Designing a minibinder against a bacterial L,D-transpeptidase domain

The starting design was a helical minibinder of 64 residues, modelled against a bacterial L,D-TPase catalytic domain-containing protein.

Target sequence: MYFIIVSVGKQELYLVRDAKVVHEYPVSTSKFGTGNKEGSNKTPLGLHRIVSKIGKNAKRGEIFKARRRIGKIAHSAGKAKEDLITTRILRLQGLERGVNKGTGIDSFARHIYIHGTPQEHLVGKPASHGCIRMKNSDIKALFEQVPRGTFVLITRM

Starting design: MTLVEALMYKFYKIFKAGGNKEGIEFYEEAAGKNLNVEEFAEFLKELVKIYEEQERRIEAEERR

Folding the sequences together gives this model.
């Protein structure tokens, strides 16, 4: 059984199998900190689950808009580029009623993902608007290993 | 084992918030034991089953 732990404090994602860390990946979470409120642009805390895996056959660096492939490759991120979503998407659902599940604080309704980014040089420090960003090769590897339904714990530590 | 323990504790908090006596008792029975890796993995699988049963019950009640 796999589960995922995201350490906001360390900007790392741990893939755990059978109670052992089997992979460790740098991530980028929100530059605005942690928080569950809709519209806050903060990375939500607590227990989540992967409910959708999107982009199985997408090319490395392929751009998504509204969870759809648009047939373009992001080869580099310009300094003025928005927070592009590339390569793979793991869509999260909050599991803690009144914390990250429910009106105004719902991680799924807020579109919180683990996804690829063309801004790979920023991975390892806070730079997103709420989502968890990974290097394109890392999100592809993670996507291939974990099934839908995998738990994701997002923690400050 | 700190990461696995943090995850198991999250399930415990969810069970307490939902009044899930089975989940609470199952977690507390294991509290204070020195579980090996295989025992932690099996314990986590059972926590997940109890959680899923809780969610099915809540969803059924909300459909009333």
């Amino acid at each position: 059984m796999y589960f995922i732990i995201v350490s906001v404090g360390k900007q790392e994602l741990y893939l755990v199998r059978d109670a052992k860390v089997v992979h460790e990946y740098p991530v980028s979470t929100s530059k605005f900190g942690t928080g569950n409120k809709e519209g806050s642009n903060k990375t939500p805390l607590g227990l989540h689950r992967i409910v959708s895996k999107i982009g199985k056959n997408a090319k490395r660096g392929e751009i998504f808009k509204a969870r759809r492939r648009i047939g373009k490759i992001a080869h580099s991120a310009g300094k003025a580029k928005e927070d592009l979503i590339t390569t793979r998407i793991l869509r999260l659902q909050g599991l803690e009623r009144g914390v990250n599940k429910g009106t105004g604080i719902d991680s799924f309704a807020r579109h919180i993902y683990i996804h690829g980014t063309p801004q790979e040089h920023l991975v390892g420090k806070p730079a997103s608007h709420g989502c968890i960003r990974m290097k394109n090769s890392d999100i592809k590897a993670l996507f291939e290993q974990v099934p839908r339904g995998t738990f994701v714990l997002i923690t400050r530590m | 084992m700190t990461l696995v323990e943090a995850l198991m504790y999250k399930f415990y908090k969810i069970f307490k918030a939902g009044g899930n006596k089975e989940g609470i008792e199952f977690y507390e029975e294991a509290a204070g034991k020195n579980l090996n890796v295989e025992e932690f993995a099996e314990f986590l699988k059972e926590l997940v089953k109890i959680y899923e049963e809780q969610e099915r019950r809540i969803e059924a009640e909300e459909r009333r």

The binder laid its first and third helices against a largely nonpolar patch of target strands and loops. From helix 1, Leu3, Val4, Leu7 and Phe11 covered the target's Phe3, Ile5, Tyr14, Ala19, Leu47 and Phe151, while Lys10 formed a salt bridge with target Glu96. From helix 3, Leu44, Val48 and Tyr51 met the target's Met1, Phe3, Phe151 and Leu95. Further along, binder Glu52, Glu55 and Glu62 paired with the target's Arg49, Arg97 and Lys101.

All structures and outcomes here come from a structural model and, though plausible, have not been verified by experiment. Each variant carried mutations in the binder and was compared with the running best, initially the starting design.

1. Leu3Pro was predicted to be beneficial and became the running best. In helix 1, leucine had rested on target Ile5 and Tyr14; proline kept Ile5 and exchanged Tyr14 for target Phe3 and Val16. Binder Tyr51 also gained a hydrogen bond to the backbone of target Leu95. Proline is often tolerated in a helix's first turn, which may have let its compact ring settle against these nonpolar residues.

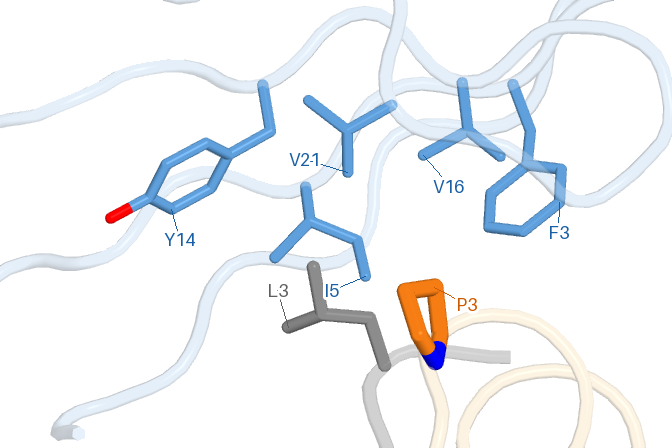
Leu3Pro beside target Phe3, Ile5, Tyr14, Val16 and Val21, with the old side chain gray, the new one orange and the target's residues blue. Dashes in these pictures mark polar contacts in a single prediction; some don't hold up in repeat predictions, and the text doesn't count them.

2. Glu25Lys with Tyr51Phe scored far below the running best, and the model could not place the binder reliably. Glu25, in helix 2, had made no lasting target contact, whereas Tyr51 had both touched target Leu95 and hydrogen-bonded to its backbone. Losing the tyrosine hydroxyl was a plausible cause, but the charge reversal could also have contributed.

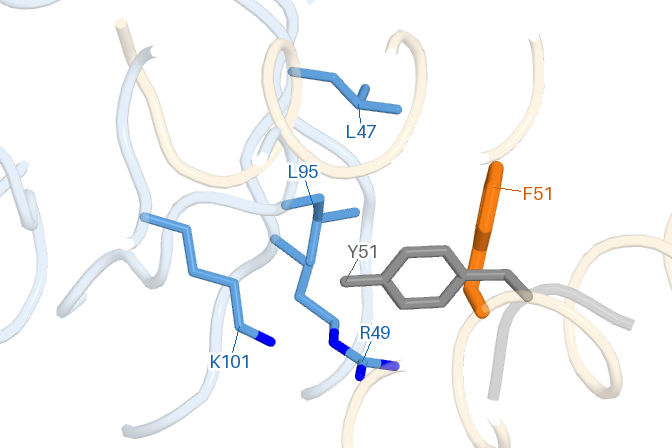
Tyr51Phe laid onto the earlier design's pose, near target Leu47, Arg49, Leu95 and Lys101.

3. Leu7Arg with Phe11Pro underperformed severely in silico, leaving no trustworthy binding arrangement. Both original helix 1 residues had covered target Leu47 and Phe151, and Leu7 had also reached target Phe3. A charge on this greasy surface or a proline in mid-helix could each have been damaging.

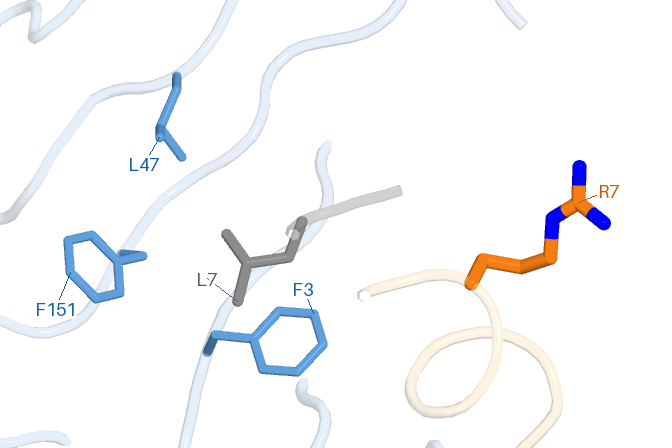
Leu7Arg laid onto the earlier design's pose, with target Phe3, Leu47 and Phe151.

4. Glu55Lys sent computed binding sharply down, and the binder's position became uncertain. The helix 3 glutamate had formed salt bridges with target Arg97 and Lys101. Lysine presumably replaced that attraction with repulsion.

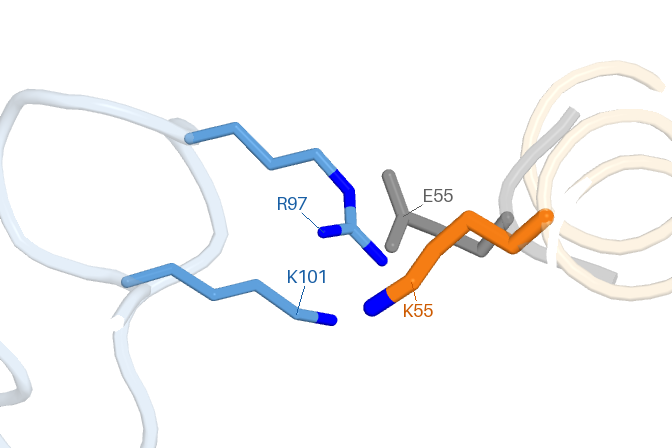
Glu55Lys laid onto the earlier design's pose, with target Arg97 and Lys101.

5. Val4Ile was inferior by the score. Isoleucine touched the same target residues as valine, Phe3 and Ala19, so the contacts did not explain the loss. This spot on helix 1 may have had little room for an extra carbon.

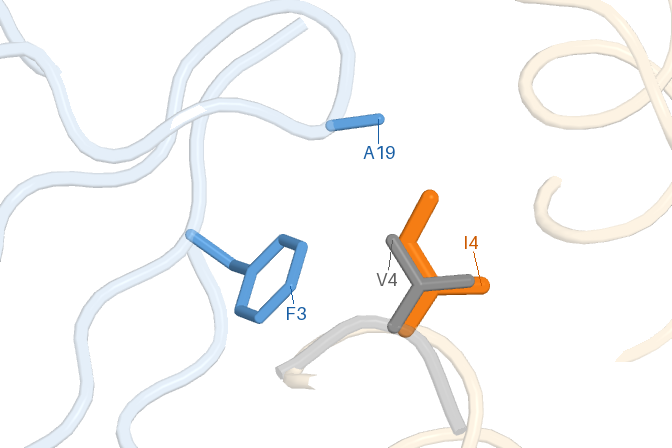
Val4Ile beside target Phe3 and Ala19.

6. Phe40Gln was predicted to be deleterious. The helix 3 phenylalanine had lain against target Phe3; glutamine only grazed target Ile5, Leu153 and Thr155, and the binder adopted a different pose. In this background, the aromatic ring may have helped hold the original orientation.

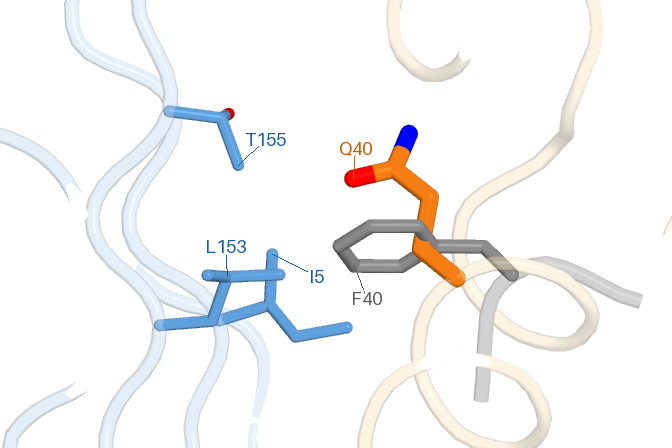
Phe40Gln, with the old binder laid onto the new pose, near target Ile5, Leu153 and Thr155.

7. Val37Pro with Tyr51Phe scored far below the running best and yielded no dependable pose. Val37, early in helix 3, had touched target Asp18, and phenylalanine again removed the hydroxyl available to the backbone of target Leu95. Both variants containing Tyr51Phe thus fared badly, which cast suspicion on it, although it was never tested alone.

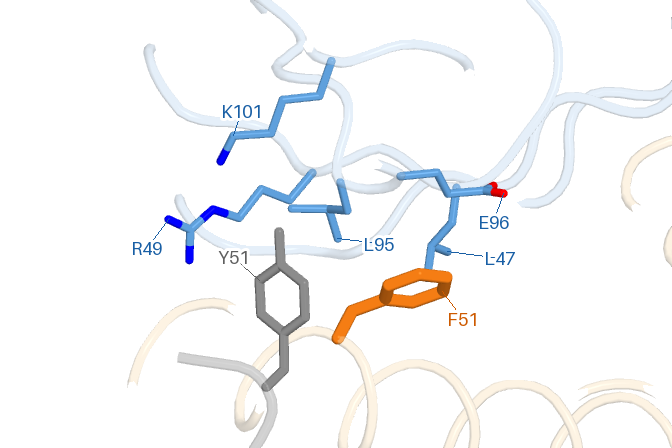
Tyr51Phe among target Leu47, Arg49, Leu95, Glu96 and Lys101.

8. Ile58Tyr was predicted to be about neutral and was not kept. Toward the end of helix 3, tyrosine leaned on target Arg97 just as isoleucine had. Either side chain could apparently lie along the arginine, with no evident reward for a larger ring.

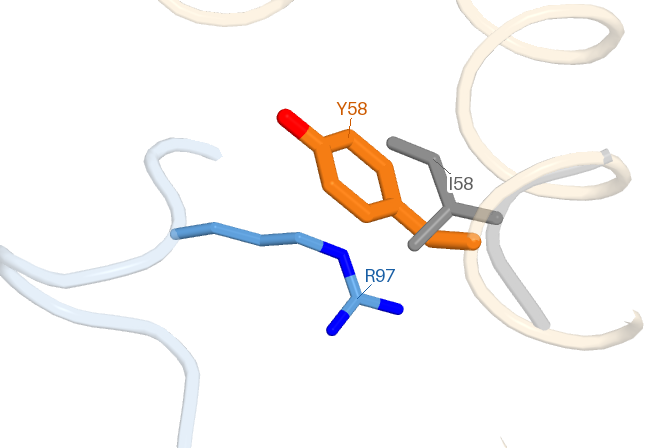
Ile58Tyr beside target Arg97.

9. Glu55Asp underperformed in silico. Aspartate retained the salt bridges to target Arg97 and Lys101 but lost glutamate's close packing against Arg97. Target Leu95 also lost its contact with binder Ile14 and its hydrogen bond from Tyr51. The shorter side chain may have reached its partners only by disturbing the neighbouring fit.

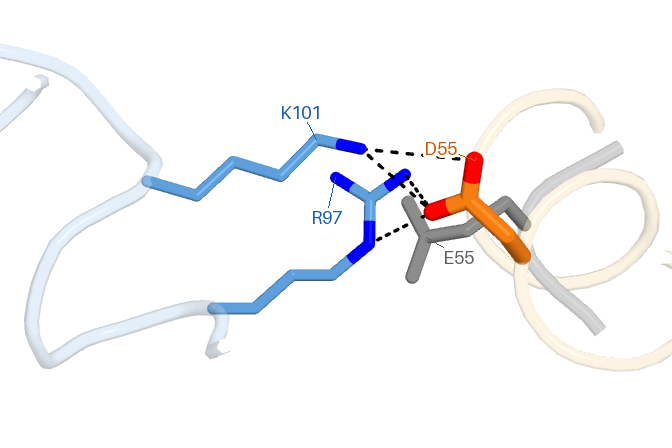
Glu55Asp with target Arg97 and Lys101.

10. With Phe11Met, computed binding went down steeply. Methionine still met target Leu47 and Phe151, and binder Phe40 and Lys45 gained contacts with target Ala19 and Met1, respectively, but the Tyr51 hydrogen bond disappeared. A flexible chain probably filled this site less well than a flat, rigid ring.

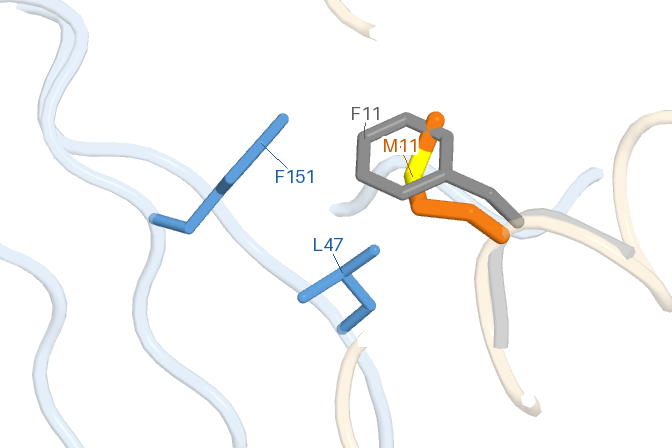
Phe11Met against target Leu47 and Phe151.

11. Phe11Ala was predicted to be strongly deleterious, with no well-defined placement of the binder. A methyl group could hardly replace the ring that had covered target Leu47 and Phe151, and probably left a gap in the nonpolar interface.

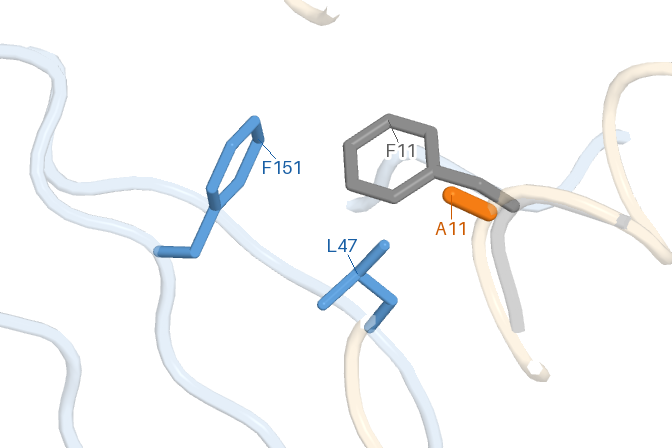
Phe11Ala with target Leu47 and Phe151.

12. Phe11Asn was also far inferior by the score, and the model again failed to settle on a pose. Asparagine was smaller than the original ring and polar, and the side chains of target Leu47 and Phe151 offered its amide no hydrogen-bonding partner. The substitutions together suggested a need for both bulk and aromatic shape.

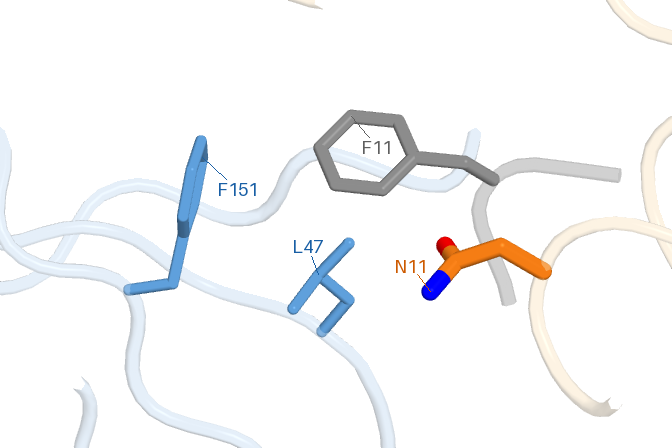
Phe11Asn laid onto the earlier design's pose, with target Leu47 and Phe151.

13. Glu55Ile caused a large fall in computed binding and left the docking unresolved. Isoleucine could not form glutamate's salt bridges to target Arg97 and Lys101. Since an uncharged residue also fared badly, repulsion alone seemed insufficient to explain the earlier lysine result.

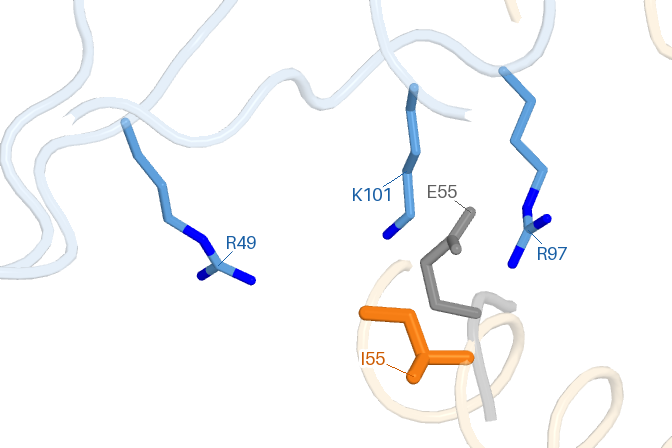
Glu55Ile laid onto the earlier design's pose, near target Arg49, Arg97 and Lys101.

14. Glu55Trp scored far below the running best. Tryptophan lay against target Leu95 and Lys101, but the salt bridges were gone and the binder shifted. Binder Leu7, Ile14 and Leu44 picked up target Leu153, Leu47 and Phe3, respectively, while Pro3 and Val4 left target Phe3 and Pro3 also left Val16. The new nonpolar contacts apparently could not make up for the lost charge pairing.

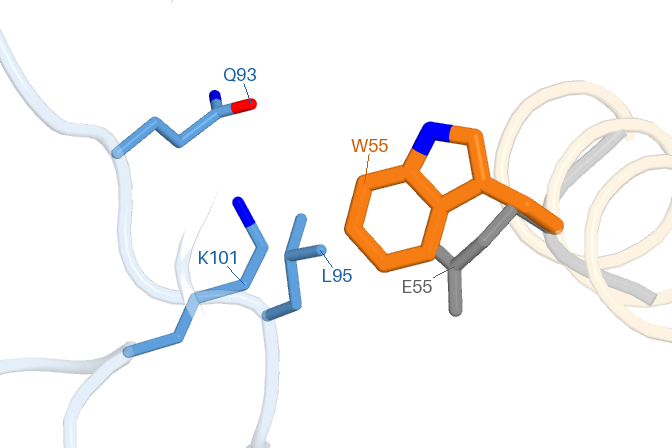
Glu55Trp, with the old binder laid onto the new pose, near target Gln93, Leu95 and Lys101.

15. Leu47Ala outperformed the running best in silico and was carried forward alongside Pro3. Neither leucine nor alanine at this helix 3 position of the binder touched the target consistently, so contacts offered no explanation. Alanine favors helices, and its small size may have changed how the binder's helices fitted together.

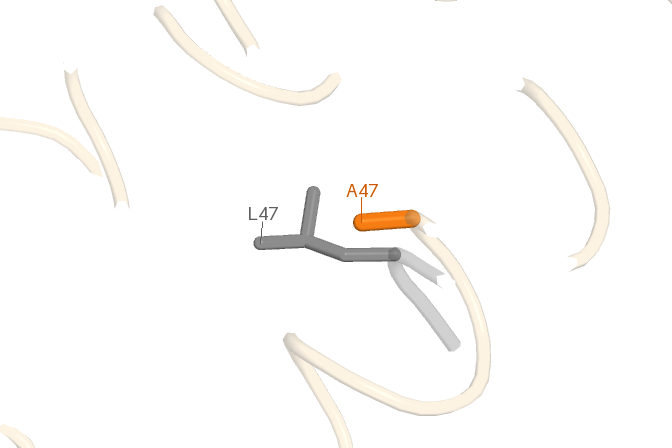
Leu47Ala in the binder, with no target residue close enough to be drawn.

16. Pro3Phe with Phe40Gln raised computed binding, and both entered the running best. Proline had touched target Phe3, Ile5 and Val16; phenylalanine spread across target Ile5, Ser7, Lys10, Tyr14, Thr155 and Met157. Position 40 gave up target Met1 and Phe3 and merely brushed Ala19. As the pose shifted, binder Ala6 gained target Met157, Leu7 exchanged target Leu47 and Phe151 for Leu153, and Phe11 gained target Phe3, which Val4 lost. The broad new contact made Pro3Phe the likelier source of improvement, since Phe40Gln alone had been unfavorable earlier, but the background had changed and the mutations may have cooperated.

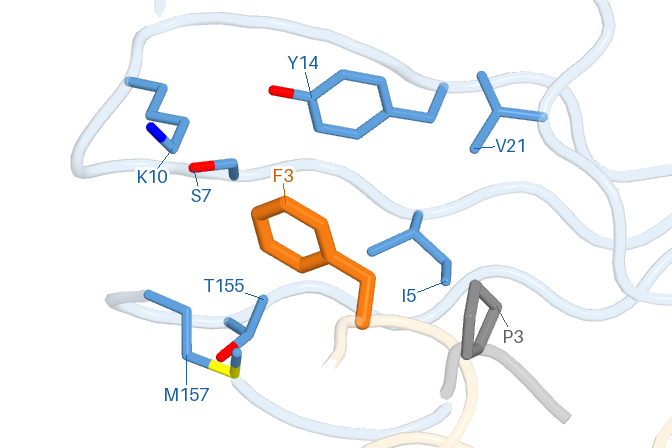
Pro3Phe among target Ile5, Ser7, Lys10, Tyr14, Val21, Thr155 and Met157.

17. Ala6Ser was predicted to be highly deleterious. The helix 1 alanine had sat against target Met157, whereas serine held no stable contact. The binder moved, its Phe3 losing target Lys10 and Tyr14 and its Val4 losing Ala19, while Val37 and Tyr51 gained target Val21 and Leu47, respectively. Serine's polarity and weaker helix preference may both have unsettled this end of the interface.

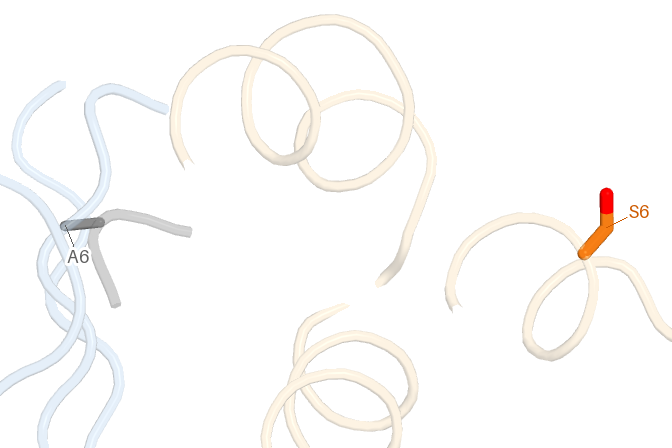
Ala6Ser, with the old binder laid onto the new pose and no target residue close enough to be drawn.

18. Phe3Trp scored below the running best. Tryptophan preserved the contacts with target Ile5, Ser7, Lys10, Tyr14 and Met157 but lost Thr155. The larger ring system probably matched this surface less closely than phenylalanine did.

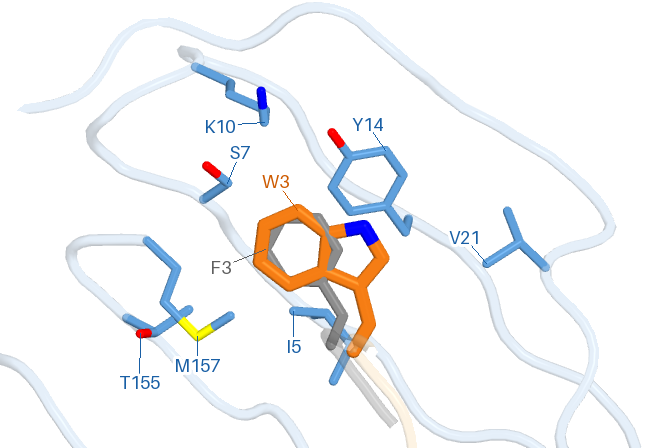
Phe3Trp among target Ile5, Ser7, Lys10, Tyr14, Val21, Thr155 and Met157.

19. Phe11Leu with Val48Ala underperformed by a wide margin in silico. Both original residues had touched target Phe3, and neither replacement did. Leucine kept target Leu47 and Phe151, while alanine only skimmed Phe151. Binder Phe3 also lost target Lys10, and Ala6 lost Met157. Shrinking both side chains probably loosened the hydrophobic centre, though their shares could not be separated.

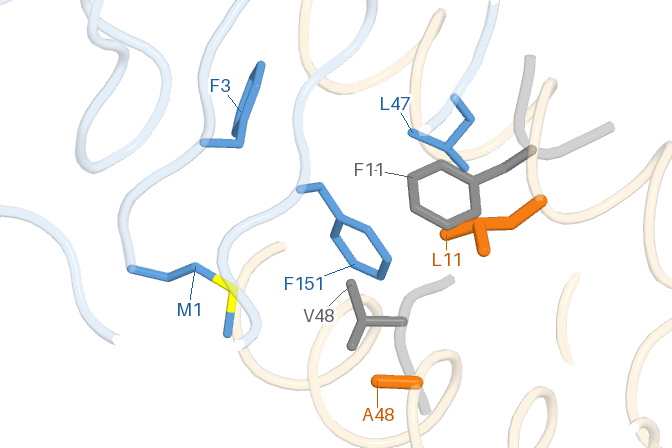
Phe11Leu and Val48Ala with target Met1, Phe3, Leu47 and Phe151.

The overall best was variant 16, which differed from the start by Leu3Phe, Phe40Gln and Leu47Ala. It scored far above the starting design, and its interface was predicted with confidence.

Final design: MTFVEALMYKFYKIFKAGGNKEGIEFYEEAAGKNLNVEEQAEFLKEAVKIYEEQERRIEAEERR

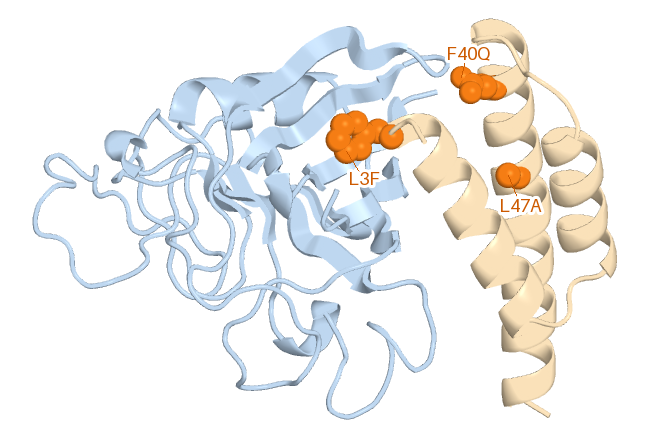
The whole final complex, with the target pale blue, the binder pale orange and the side chains that differ from the start as orange spheres.

The predictions favored a closely fitted nonpolar centre over the target's Phe3, Leu47 and Phe151, supplied by phenylalanine at binder position 11 and supported by Leu7, Leu44 and Val48. At the start of helix 1, they favored phenylalanine at position 3, reaching target Ile5, Tyr14 and Met157, with valine at 4 and alanine at 6. Alanine was also preferred to leucine at binder position 47, away from the target.

Beside this centre, the predictions favored glutamate at binder position 55, with the charge and length to meet target Arg97 and Lys101. The best design also retained salt bridges from binder Lys10 to target Glu96 and from Glu52 to target Arg49, though neither was tested by mutation. Tyrosine remained the safer choice at position 51, against target Leu95, even though its hydrogen bond was not among the final contacts. Position 58 accepted either isoleucine or tyrosine.

The changes to avoid, by these predictions, were smaller, flexible or polar replacements at binder position 11, any loss of charge or reach at 55, serine at 6, and bulk beyond phenylalanine at 3 or valine at 4. Glutamine at 40 was favored only in company with Phe3 and Ala47 of the binder, and should not be assumed to help on its own.